The target is a DUF2963 domain-containing protein from Strawberry lethal yellows phytoplasma.

Target sequence: MNYQKTFYYLDGKTKRFVVEYYPDGKLNKATWFHKDGKTINCIIEYNPKTGKKTKYTKYNPDGTVFNEIYYNPNGSIKTTKKILIIHKKTYPK

Starting nanobody, numbered sequentially along the chain: EVQLVESGGGLVQAGESLRLSCAASGSIFDFEAVGWYRQPPGKQREGVAAISMFGDPTYAESVKGRFAISKANAKNTVYLQMNSLRPEDTAVYYCKVVYRYKEYWGQGTQVTVSS

Folding the sequences together gives this model.
């Protein structure tokens, strides 16, 4: 039911970001890629009613979470959560 | 709805510089990406330069080191500085923005570089 649209770097071949929409066309999330078109740079989640960001997740090159940013309903930053300790929520090995 | 107006094109001699501007309706800070594309005479439109909301510019290989994309958020304007222009840079130049993951294009501005 949800659908996706892929956007490319200037070469028209390398994935830059992939957007997922709800069936009614409202934004769900966007996955942004590094220049290799394979390694995830970040994922941004959206409120379908407002179109504003709700969460930003930045990834390390190994695919583990680097940090997360949570947003207020008005679009301002609510909380930044940096993942510095690999005890309970360890990065994948 | 986003409206884009390009300006700054013209006729110049090889080796000279031009600066293109793309004025946007709405806040450029909210765009996912902005970029410049060009259509040379008799050829398909091709990518020239792009910059994302994260501020990491990319360039076509043919313009690296000569062109620089930038944005001035306070002016809702995207720029393309074109240095060391060559006859093969002759084209209609278009700005493109991605806003809320939809693409919007400007009307184009002609750049002609004589040898």
């Amino acid at each position: 039911m949800n659908y996706q649209k892929t956007f490319y770097y200037l070469d028209g071949k390398t994935k830059r970001f992939v957007v997922e929409y709800y069936p009614d066309g409202k934004l769900n999330k966007a996955t942004w890629f590094h220049k290799d078109g394979k390694t995830i740079n970040c994922i941004i989640e959206y409120n379908p009613k407002t179109g504003k960001k709700t969460k930003y997740t930045k990834y390390n090159p190994d695919g583990t979470v680097f940090n997360e940013i949570y947003y207020n309903p008005n679009g301002s930053i609510k909380t930044t959560k940096k993942i510095l300790i690999i005890h309970k929520k360890t990065y994948p090995k | 709805e986003v409206q884009l107006v390009e300006s700054g094109g013209g006729l110049v001699q090889a080796g000279e510089s031009l600066r293109l501007s793309c004025a946007a309706s709405g806040s450029i800070f909210d765009f996912e990406a902005v970029g410049w594309y060009r259509q040379p005479p008799g050829k398909q439109r091709e990518g020239v330069a792009a910059i994302s909301m994260f501020g990491d510019p990319t360039y076509a290989e043919s313009v690296k080191g000569r062109f620089a994309i930038s944005k001035a958020n306070a002016k809702n304007t995207v720029y393309l500085q074109m240095n060391s222009l060559r006859p093969e840079d002759t084209a209609v130049y278009y700005c493109k923005v991605v806003y809320r993951y939809k693409e919007y294009w400007g009307q184009g501005t002609q750049v002609t570089v004589s040898s």

All structures and outcomes are computed, not measured, with each effect judged by comparing predicted complexes.

The first design carries Ala33Glu in the binder's CDR1 and Ala50Ile and Ile51Trp in CDR2, and predicted binding is essentially unchanged. Glu33 forms a salt bridge with target Arg16, Ile50 reaches Arg16 as well as Leu10, and Trp51 makes no lasting contact. The gains may be offset elsewhere, as binder Tyr37 loses target Leu10 and binder Val98 loses target Phe17. The starting sequence remains the working design.

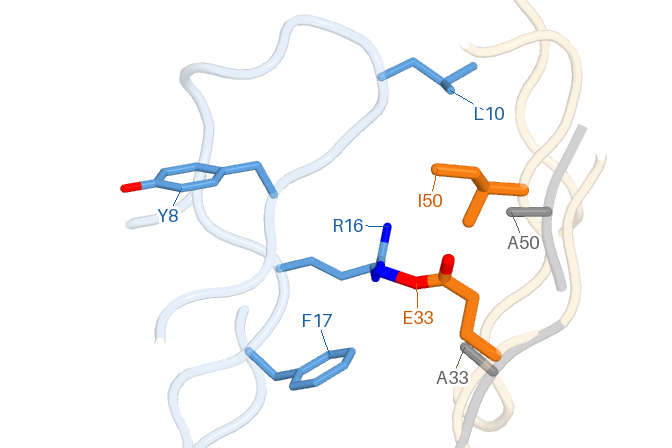
Ala50Ile and Ala33Glu near target Leu10 and Arg16, with old side chains gray, new ones orange and target residues blue. Dashes in these pictures mark polar contacts in a single prediction; the text counts only contacts that most of the models share.

Glu32Gln in CDR1 and Thr58Glu in CDR2 together improve predicted binding. Neutral Gln32 keeps its contact with target Trp32 and adds Phe17. Thr58 only grazed the target, whereas the longer Glu58 lies against Tyr9 and Leu10 and hydrogen-bonds to the Leu10 backbone, plausibly anchoring that loop. Although binder Tyr101 loses its hydrogen bonds to target Tyr21 and Trp32, both mutations enter the working design.

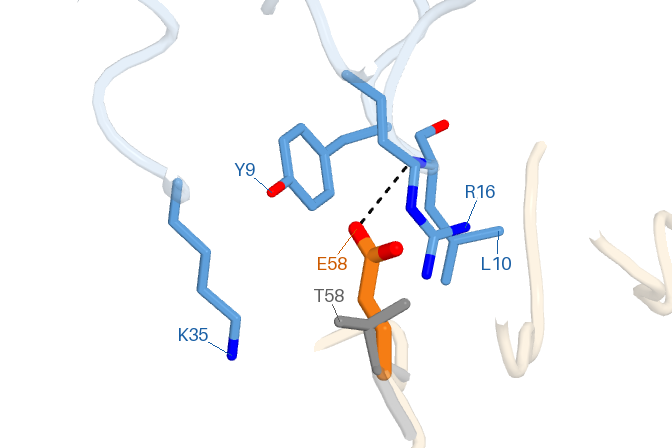
Thr58Glu beside target Tyr9, Leu10 and Lys35.

With Met53Ile and Glu58Asp in CDR2 and Glu103Val in CDR3, predicted binding is reduced. Ile53 still meets target Trp32, but Val103 largely gives up target Phe7. Asp58 pairs with target Lys35 while losing Tyr9 and the Leu10 backbone bond, which suggests that glutamate's extra reach is useful. The working design stays as it is.

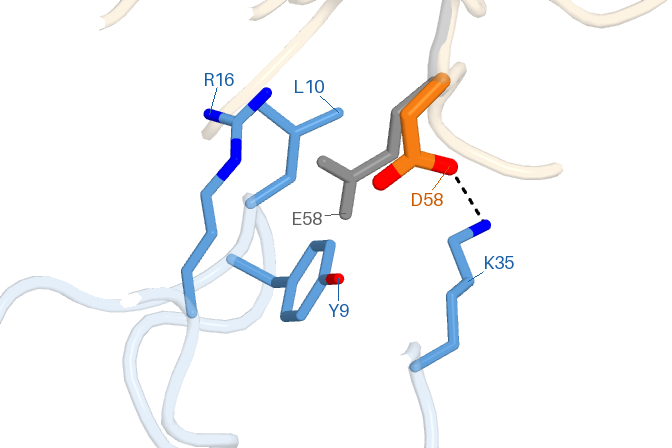
Glu58Asp beside target Tyr9, Leu10 and Lys35.

Ser52Arg and Glu58Phe, both in CDR2, greatly reduce predicted binding and are discarded. The complex cannot be modelled reliably, so the new contacts are unknown. Arginine could be repelled by target Arg16, and phenylalanine cannot reproduce the hydrogen bond from Glu58 to the target backbone.

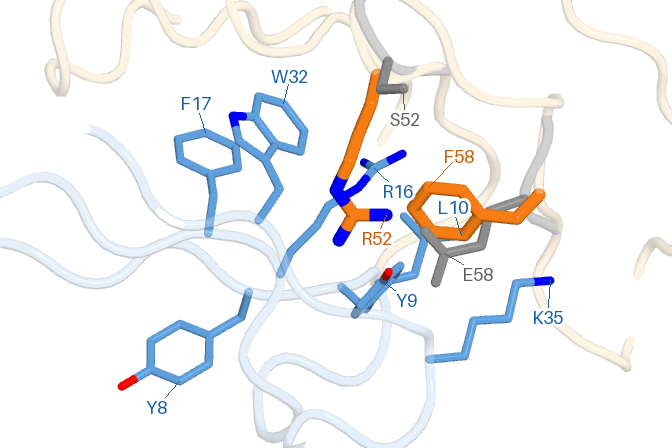
Glu58Phe and Ser52Arg laid onto the earlier pose, near target Leu10, Arg16 and Trp32.

The next design combines Ala33Leu, Ser52Trp and Tyr101Phe, one in each CDR, and predicted binding is improved. Where the small Ser52 met target Trp32, the broad indole of Trp52 covers Tyr8, Tyr9, Arg16 and Phe17. Phe101 loses the hydrogen bond to target Tyr46 but stays among Phe17, Val19, Leu27, Ala30 and Tyr46, a hydrophobic patch suited to a bare ring. Leu33 has no consistent partner, and binder Phe54 gains a backbone hydrogen bond with target Arg16. The added coverage by Trp52 is a plausible but untested explanation. This becomes the working design.

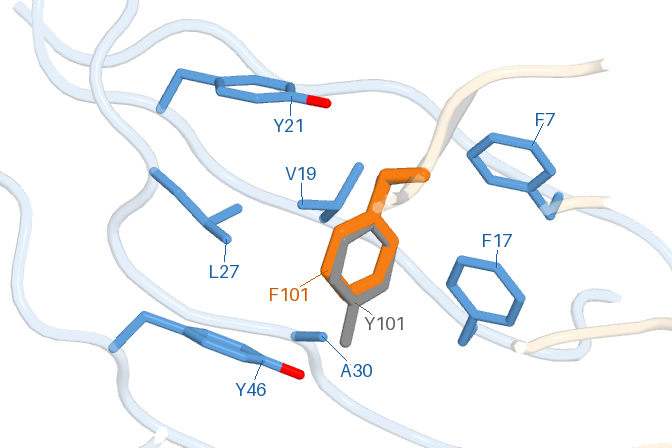
Tyr101Phe among target Phe17, Val19, Leu27, Ala30 and Tyr46.

Ala50Tyr and Phe54Asn in CDR2, with Val98Ala in CDR3, reduce predicted binding sharply and leave the binder's placement uncertain. Phe54 had rested on target Trp32, Cys42, Ile44 and Tyr56, a largely nonpolar surface that asparagine probably suits poorly. Tyr50 might also crowd target Leu10, while Ala98 offers Phe7 less surface. None is kept.

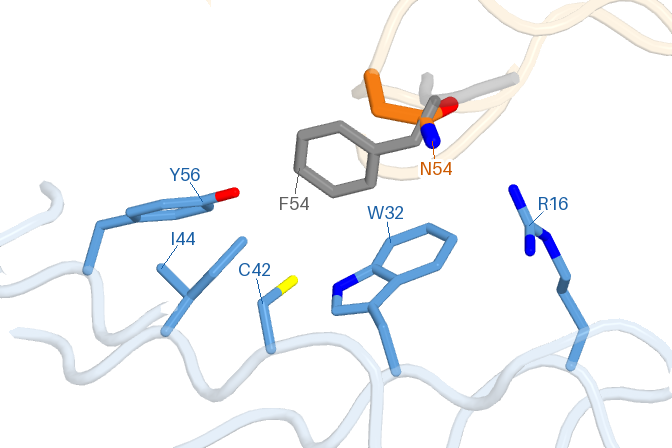
Phe54Asn near target Trp32, Cys42, Ile44 and Tyr56.

For Asp30Ser in CDR1, Phe54Leu in CDR2 and Glu103Asp in CDR3, predicted binding is reduced. Leu54 retains target Trp32 and the backbone bond with Arg16, but not Cys42, Ile44 or Tyr56. The shorter Asp103 only brushes target Phe7 and Lys5, which binder Phe101 now engages, and position 30 has no stable contact before or after. Lost packing may contribute, and the working design stands.

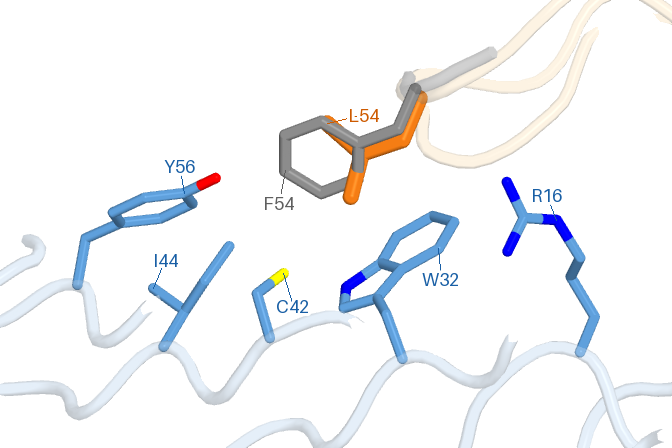
Phe54Leu near target Arg16, Trp32 and Cys42.

Trp52Tyr in CDR2, with Val98Ala and Phe101Trp in CDR3, brings a large reduction in predicted binding. Ala98 still meets target Phe7, and Trp101 occupies the same hydrophobic patch while hydrogen-bonding to Tyr46. The clearest change is at the smaller Tyr52, which contacts target Arg16 and Trp32 but loses Tyr8, Tyr9 and Phe17, although its share of the effect is unknown. All three are dropped.

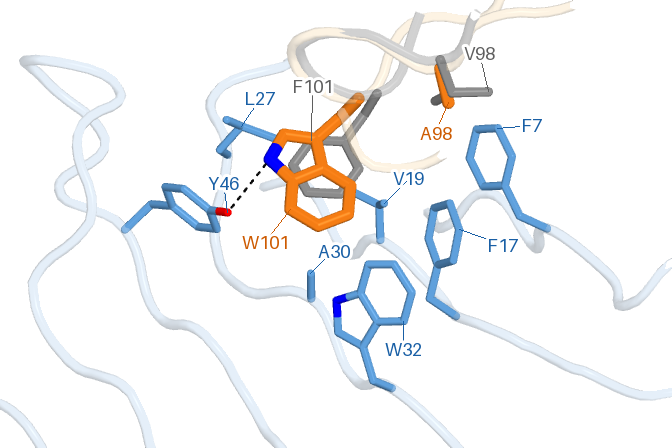
Phe101Trp and Val98Ala near target Phe7, Phe17 and Tyr46.

When Gln32Tyr in CDR1 accompanies Met53Leu and Phe54Met in CDR2, predicted binding is greatly reduced. Tyr32 keeps target Trp32 but loses Phe17, and neither Leu53 nor Met54 holds onto the target. Both remain hydrophobic, so side-chain shape may matter around target Trp32. The working design is retained.

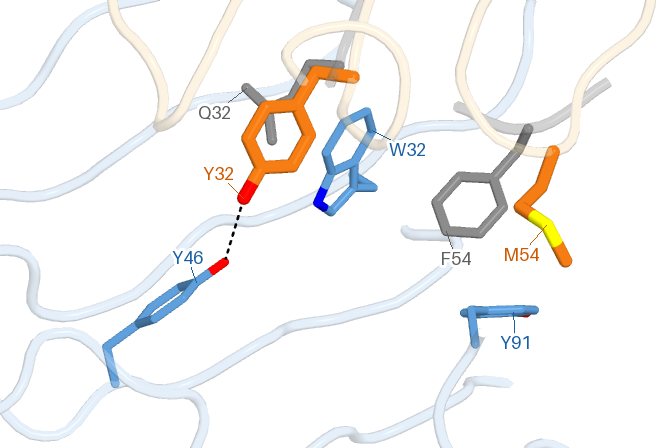
Phe54Met and Gln32Tyr near target Trp32, Tyr46 and Tyr91, with the old binder laid onto the new pose.

Gln32Arg in CDR1, with Phe54Tyr and Tyr59Asp in CDR2, reduces predicted binding severely, and no dependable binding arrangement emerges. Arg32 would bring a charge to the aromatic target residues Phe17 and Trp32, and Tyr54 a hydroxyl toward Cys42 and Ile44. Tyr59 had only marginal contact with target Leu10. The cause is unresolved, and the design is set aside.

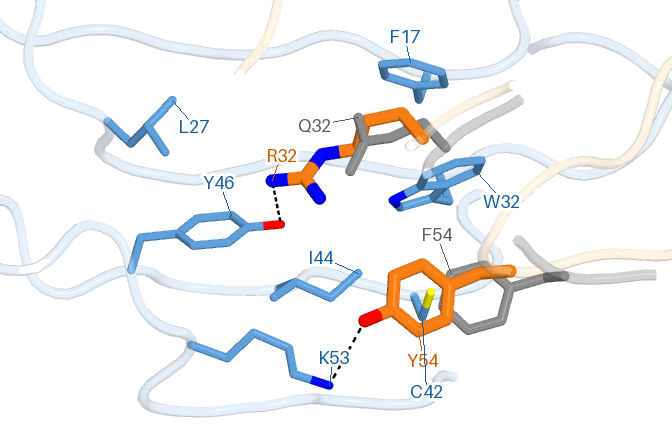
Phe54Tyr and Gln32Arg near target Phe17, Trp32, Cys42 and Ile44.

Pairing Phe54Leu in CDR2 with Lys102Asp in CDR3 leaves predicted binding about unchanged. Leu54 again keeps target Trp32 and Arg16 while losing the rest of the phenylalanine's footprint. Lys102 had no regular partner, whereas the oppositely charged Asp102 forms a salt bridge with target Lys5, which also bonds to the binder's Phe101 backbone. The changes may cancel, or both may be minor. Neither is adopted.

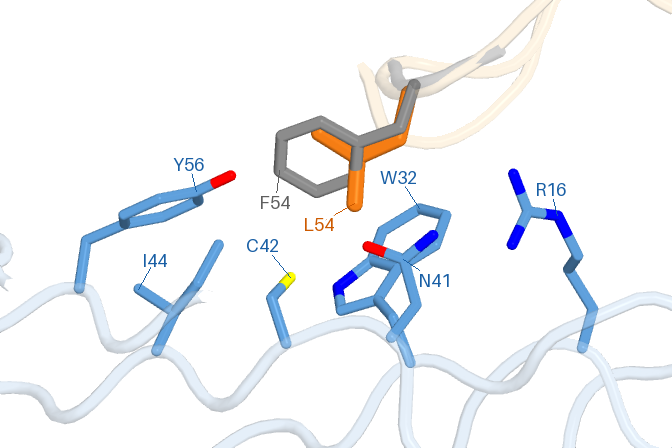
Phe54Leu beside target Arg16, Trp32 and Ile44.

Gly55Ser, Glu58Trp and Tyr59Phe all lie in CDR2, and predicted binding is much reduced, with no trustworthy model of the complex. Gly55 and Tyr59 had little or no target contact, though replacing glycine could strain the loop. Tryptophan, like phenylalanine earlier, removes the Glu58 carboxylate that bonds to the target's Leu10 backbone. The working design carries on without them.

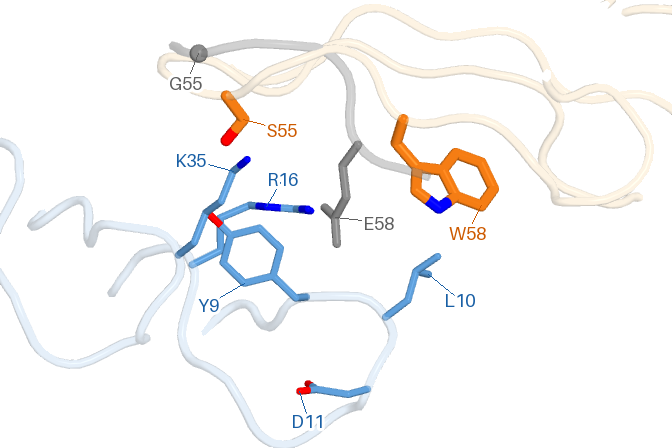
Glu58Trp and Gly55Ser near target Tyr9, Leu10 and Lys35.

Asp30Ser and Glu103Asp, this time with Phe54 intact, reduce predicted binding. Position 30 again stays clear of the target, and Asp103 loosens the contact with target Phe7, while the binder's Phe101 backbone bonds to target Lys5. This pair therefore lowers the prediction even without Phe54Leu, and it is not kept.

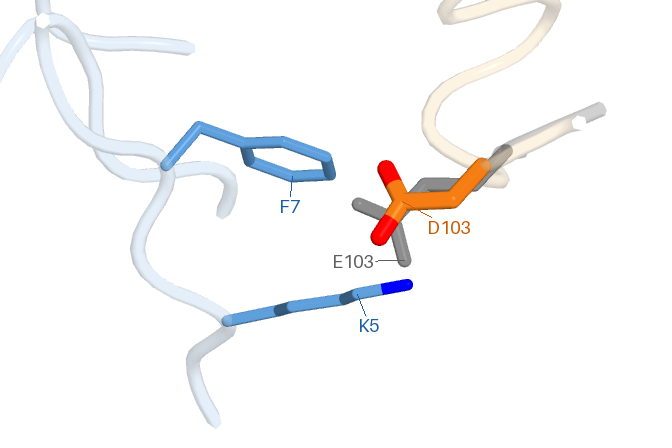
Glu103Asp beside target Lys5 and Phe7.

With Phe54Leu and Pro57Ile in CDR2 and Glu103Asp in CDR3, predicted binding is improved. Leu54 sits on target Trp32 and Cys42, without the backbone bond to Arg16, and Asp103 only skims Phe7. Position 57 makes no sustained contact as either residue, but neighboring Asp56 gains a salt bridge with target Arg16, and the Phe101 backbone bonds to target Lys5. Removing proline may let CDR2 settle differently. However, the earlier design with Leu54 and Asp103 also lacked Asp30, so Ile57 alone cannot be credited. All three mutations join the working design.

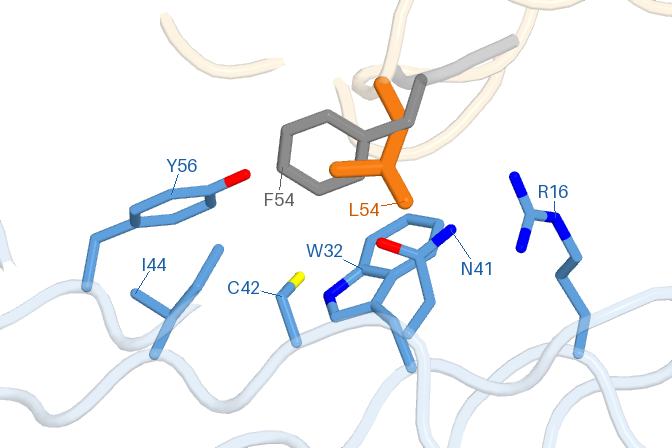
Phe54Leu beside target Arg16, Trp32 and Cys42.

Asp56Glu and Glu58Arg in CDR2 reduce predicted binding substantially. Glu56 preserves the salt bridge with target Arg16. Glu58 had come to pair with target Lys35, so Arg58 sets positive charge against positive charge, besides losing Tyr9 and Leu10. Repulsion may displace the loop, since binder Trp52 and Leu54 both leave target Trp32. New CDR3 bonds to target Tyr21 and Lys5 do not compensate, and both mutations are dropped.

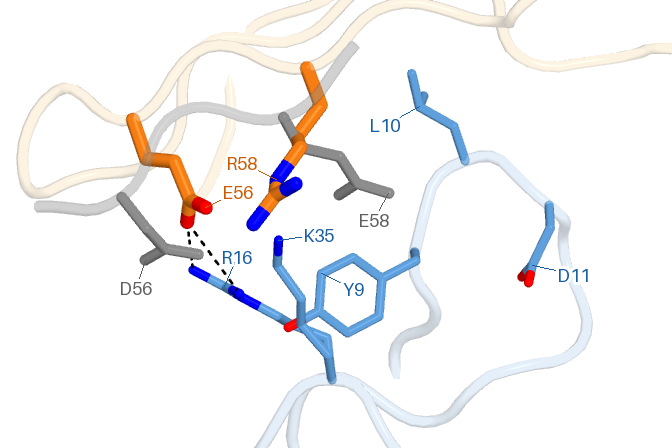
Glu58Arg and Asp56Glu near target Arg16 and Lys35.

After Asp30Ile in CDR1 and Leu54Val in CDR2, predicted binding is greatly reduced. The shorter Val54 reaches target Trp32 but not Cys42, and binder Trp52 loses target Tyr9. Ile30 gives up only a faint contact with target Lys53, though the lost negative charge could matter near a basic residue. These small contact changes do not fully explain the drop, and the working design is kept.

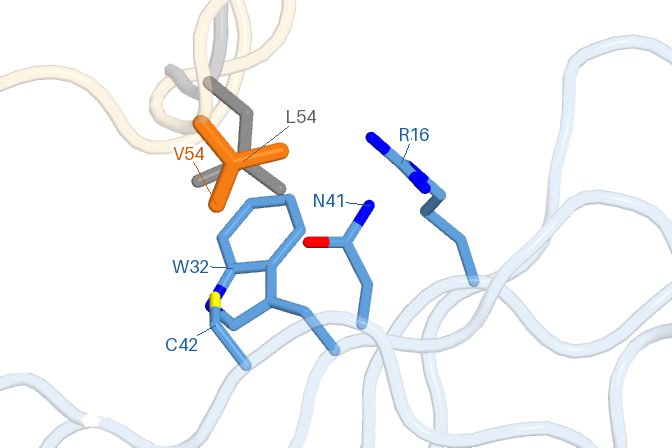
Leu54Val near target Trp32 and Cys42.

Ala50Gly and Tyr59Phe in CDR2, with Phe101Ala in CDR3, cause a steep reduction in predicted binding. Gly50 largely loses target Leu10, which position 59 merely grazes as either residue. Ala101 leaves the hydrophobic patch for target Tyr3 and Tyr21, probably because a methyl group cannot fill the space of a ring. None is carried forward.

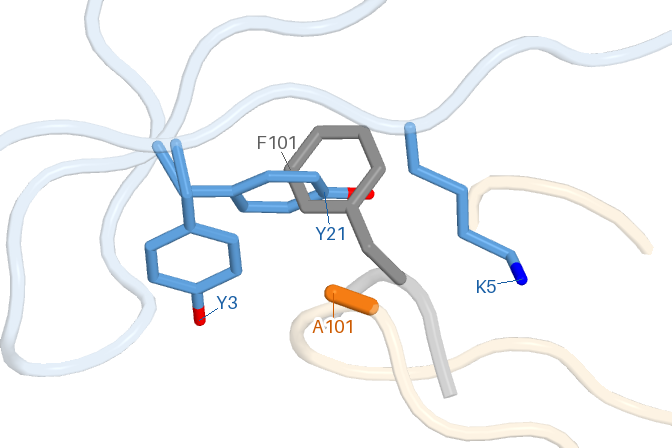
Phe101Ala near target Tyr3, Lys5 and Tyr21, with the old binder laid onto the new pose.

The best design overall carries Glu32Gln, Ala33Leu, Ser52Trp, Phe54Leu, Pro57Ile, Thr58Glu, Tyr101Phe and Glu103Asp. Its interface is confidently modelled, and predicted binding is greatly improved over the start.

Final sequence: EVQLVESGGGLVQAGESLRLSCAASGSIFDFQLVGWYRQPPGKQREGVAAIWMLGDIEYAESVKGRFAISKANAKNTVYLQMNSLRPEDTAVYYCKVVYRFKDYWGQGTQVTVSS

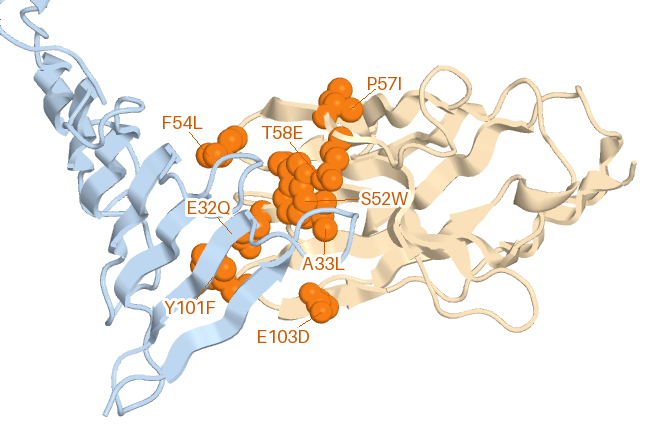
The final complex, with the target pale blue, the binder pale orange and side chains that differ from the start as orange spheres.

The predictions favor a binder that covers the hydrophobic face of the target's strands and pairs acidic side chains with the basic residues around it. An aromatic ring at binder position 101 fills the patch formed by target Phe7, Phe17, Val19, Leu27, Ala30 and Tyr46, assisted by binder Val98. Tryptophan at 52 spans target Tyr9, Arg16 and Trp32. Binder Gln32, Met53 and leucine or phenylalanine at 54 surround target Trp32, while binder Tyr37 and Ala50 flank target Leu10. Aspartate at 56 complements target Arg16, and glutamate at 58 reaches both Lys35 and the Leu10 backbone.

Because mutations were always combined, the cautions are inferences. The predictions disfavor aromatic, positive or shorter side chains at 58, arginine or tyrosine at 32 and 52, alanine at 98 or 101, replacement of Asp30, and polar residues, methionine or valine at 54. They also suggest that a new salt bridge is of little use if packing is lost elsewhere.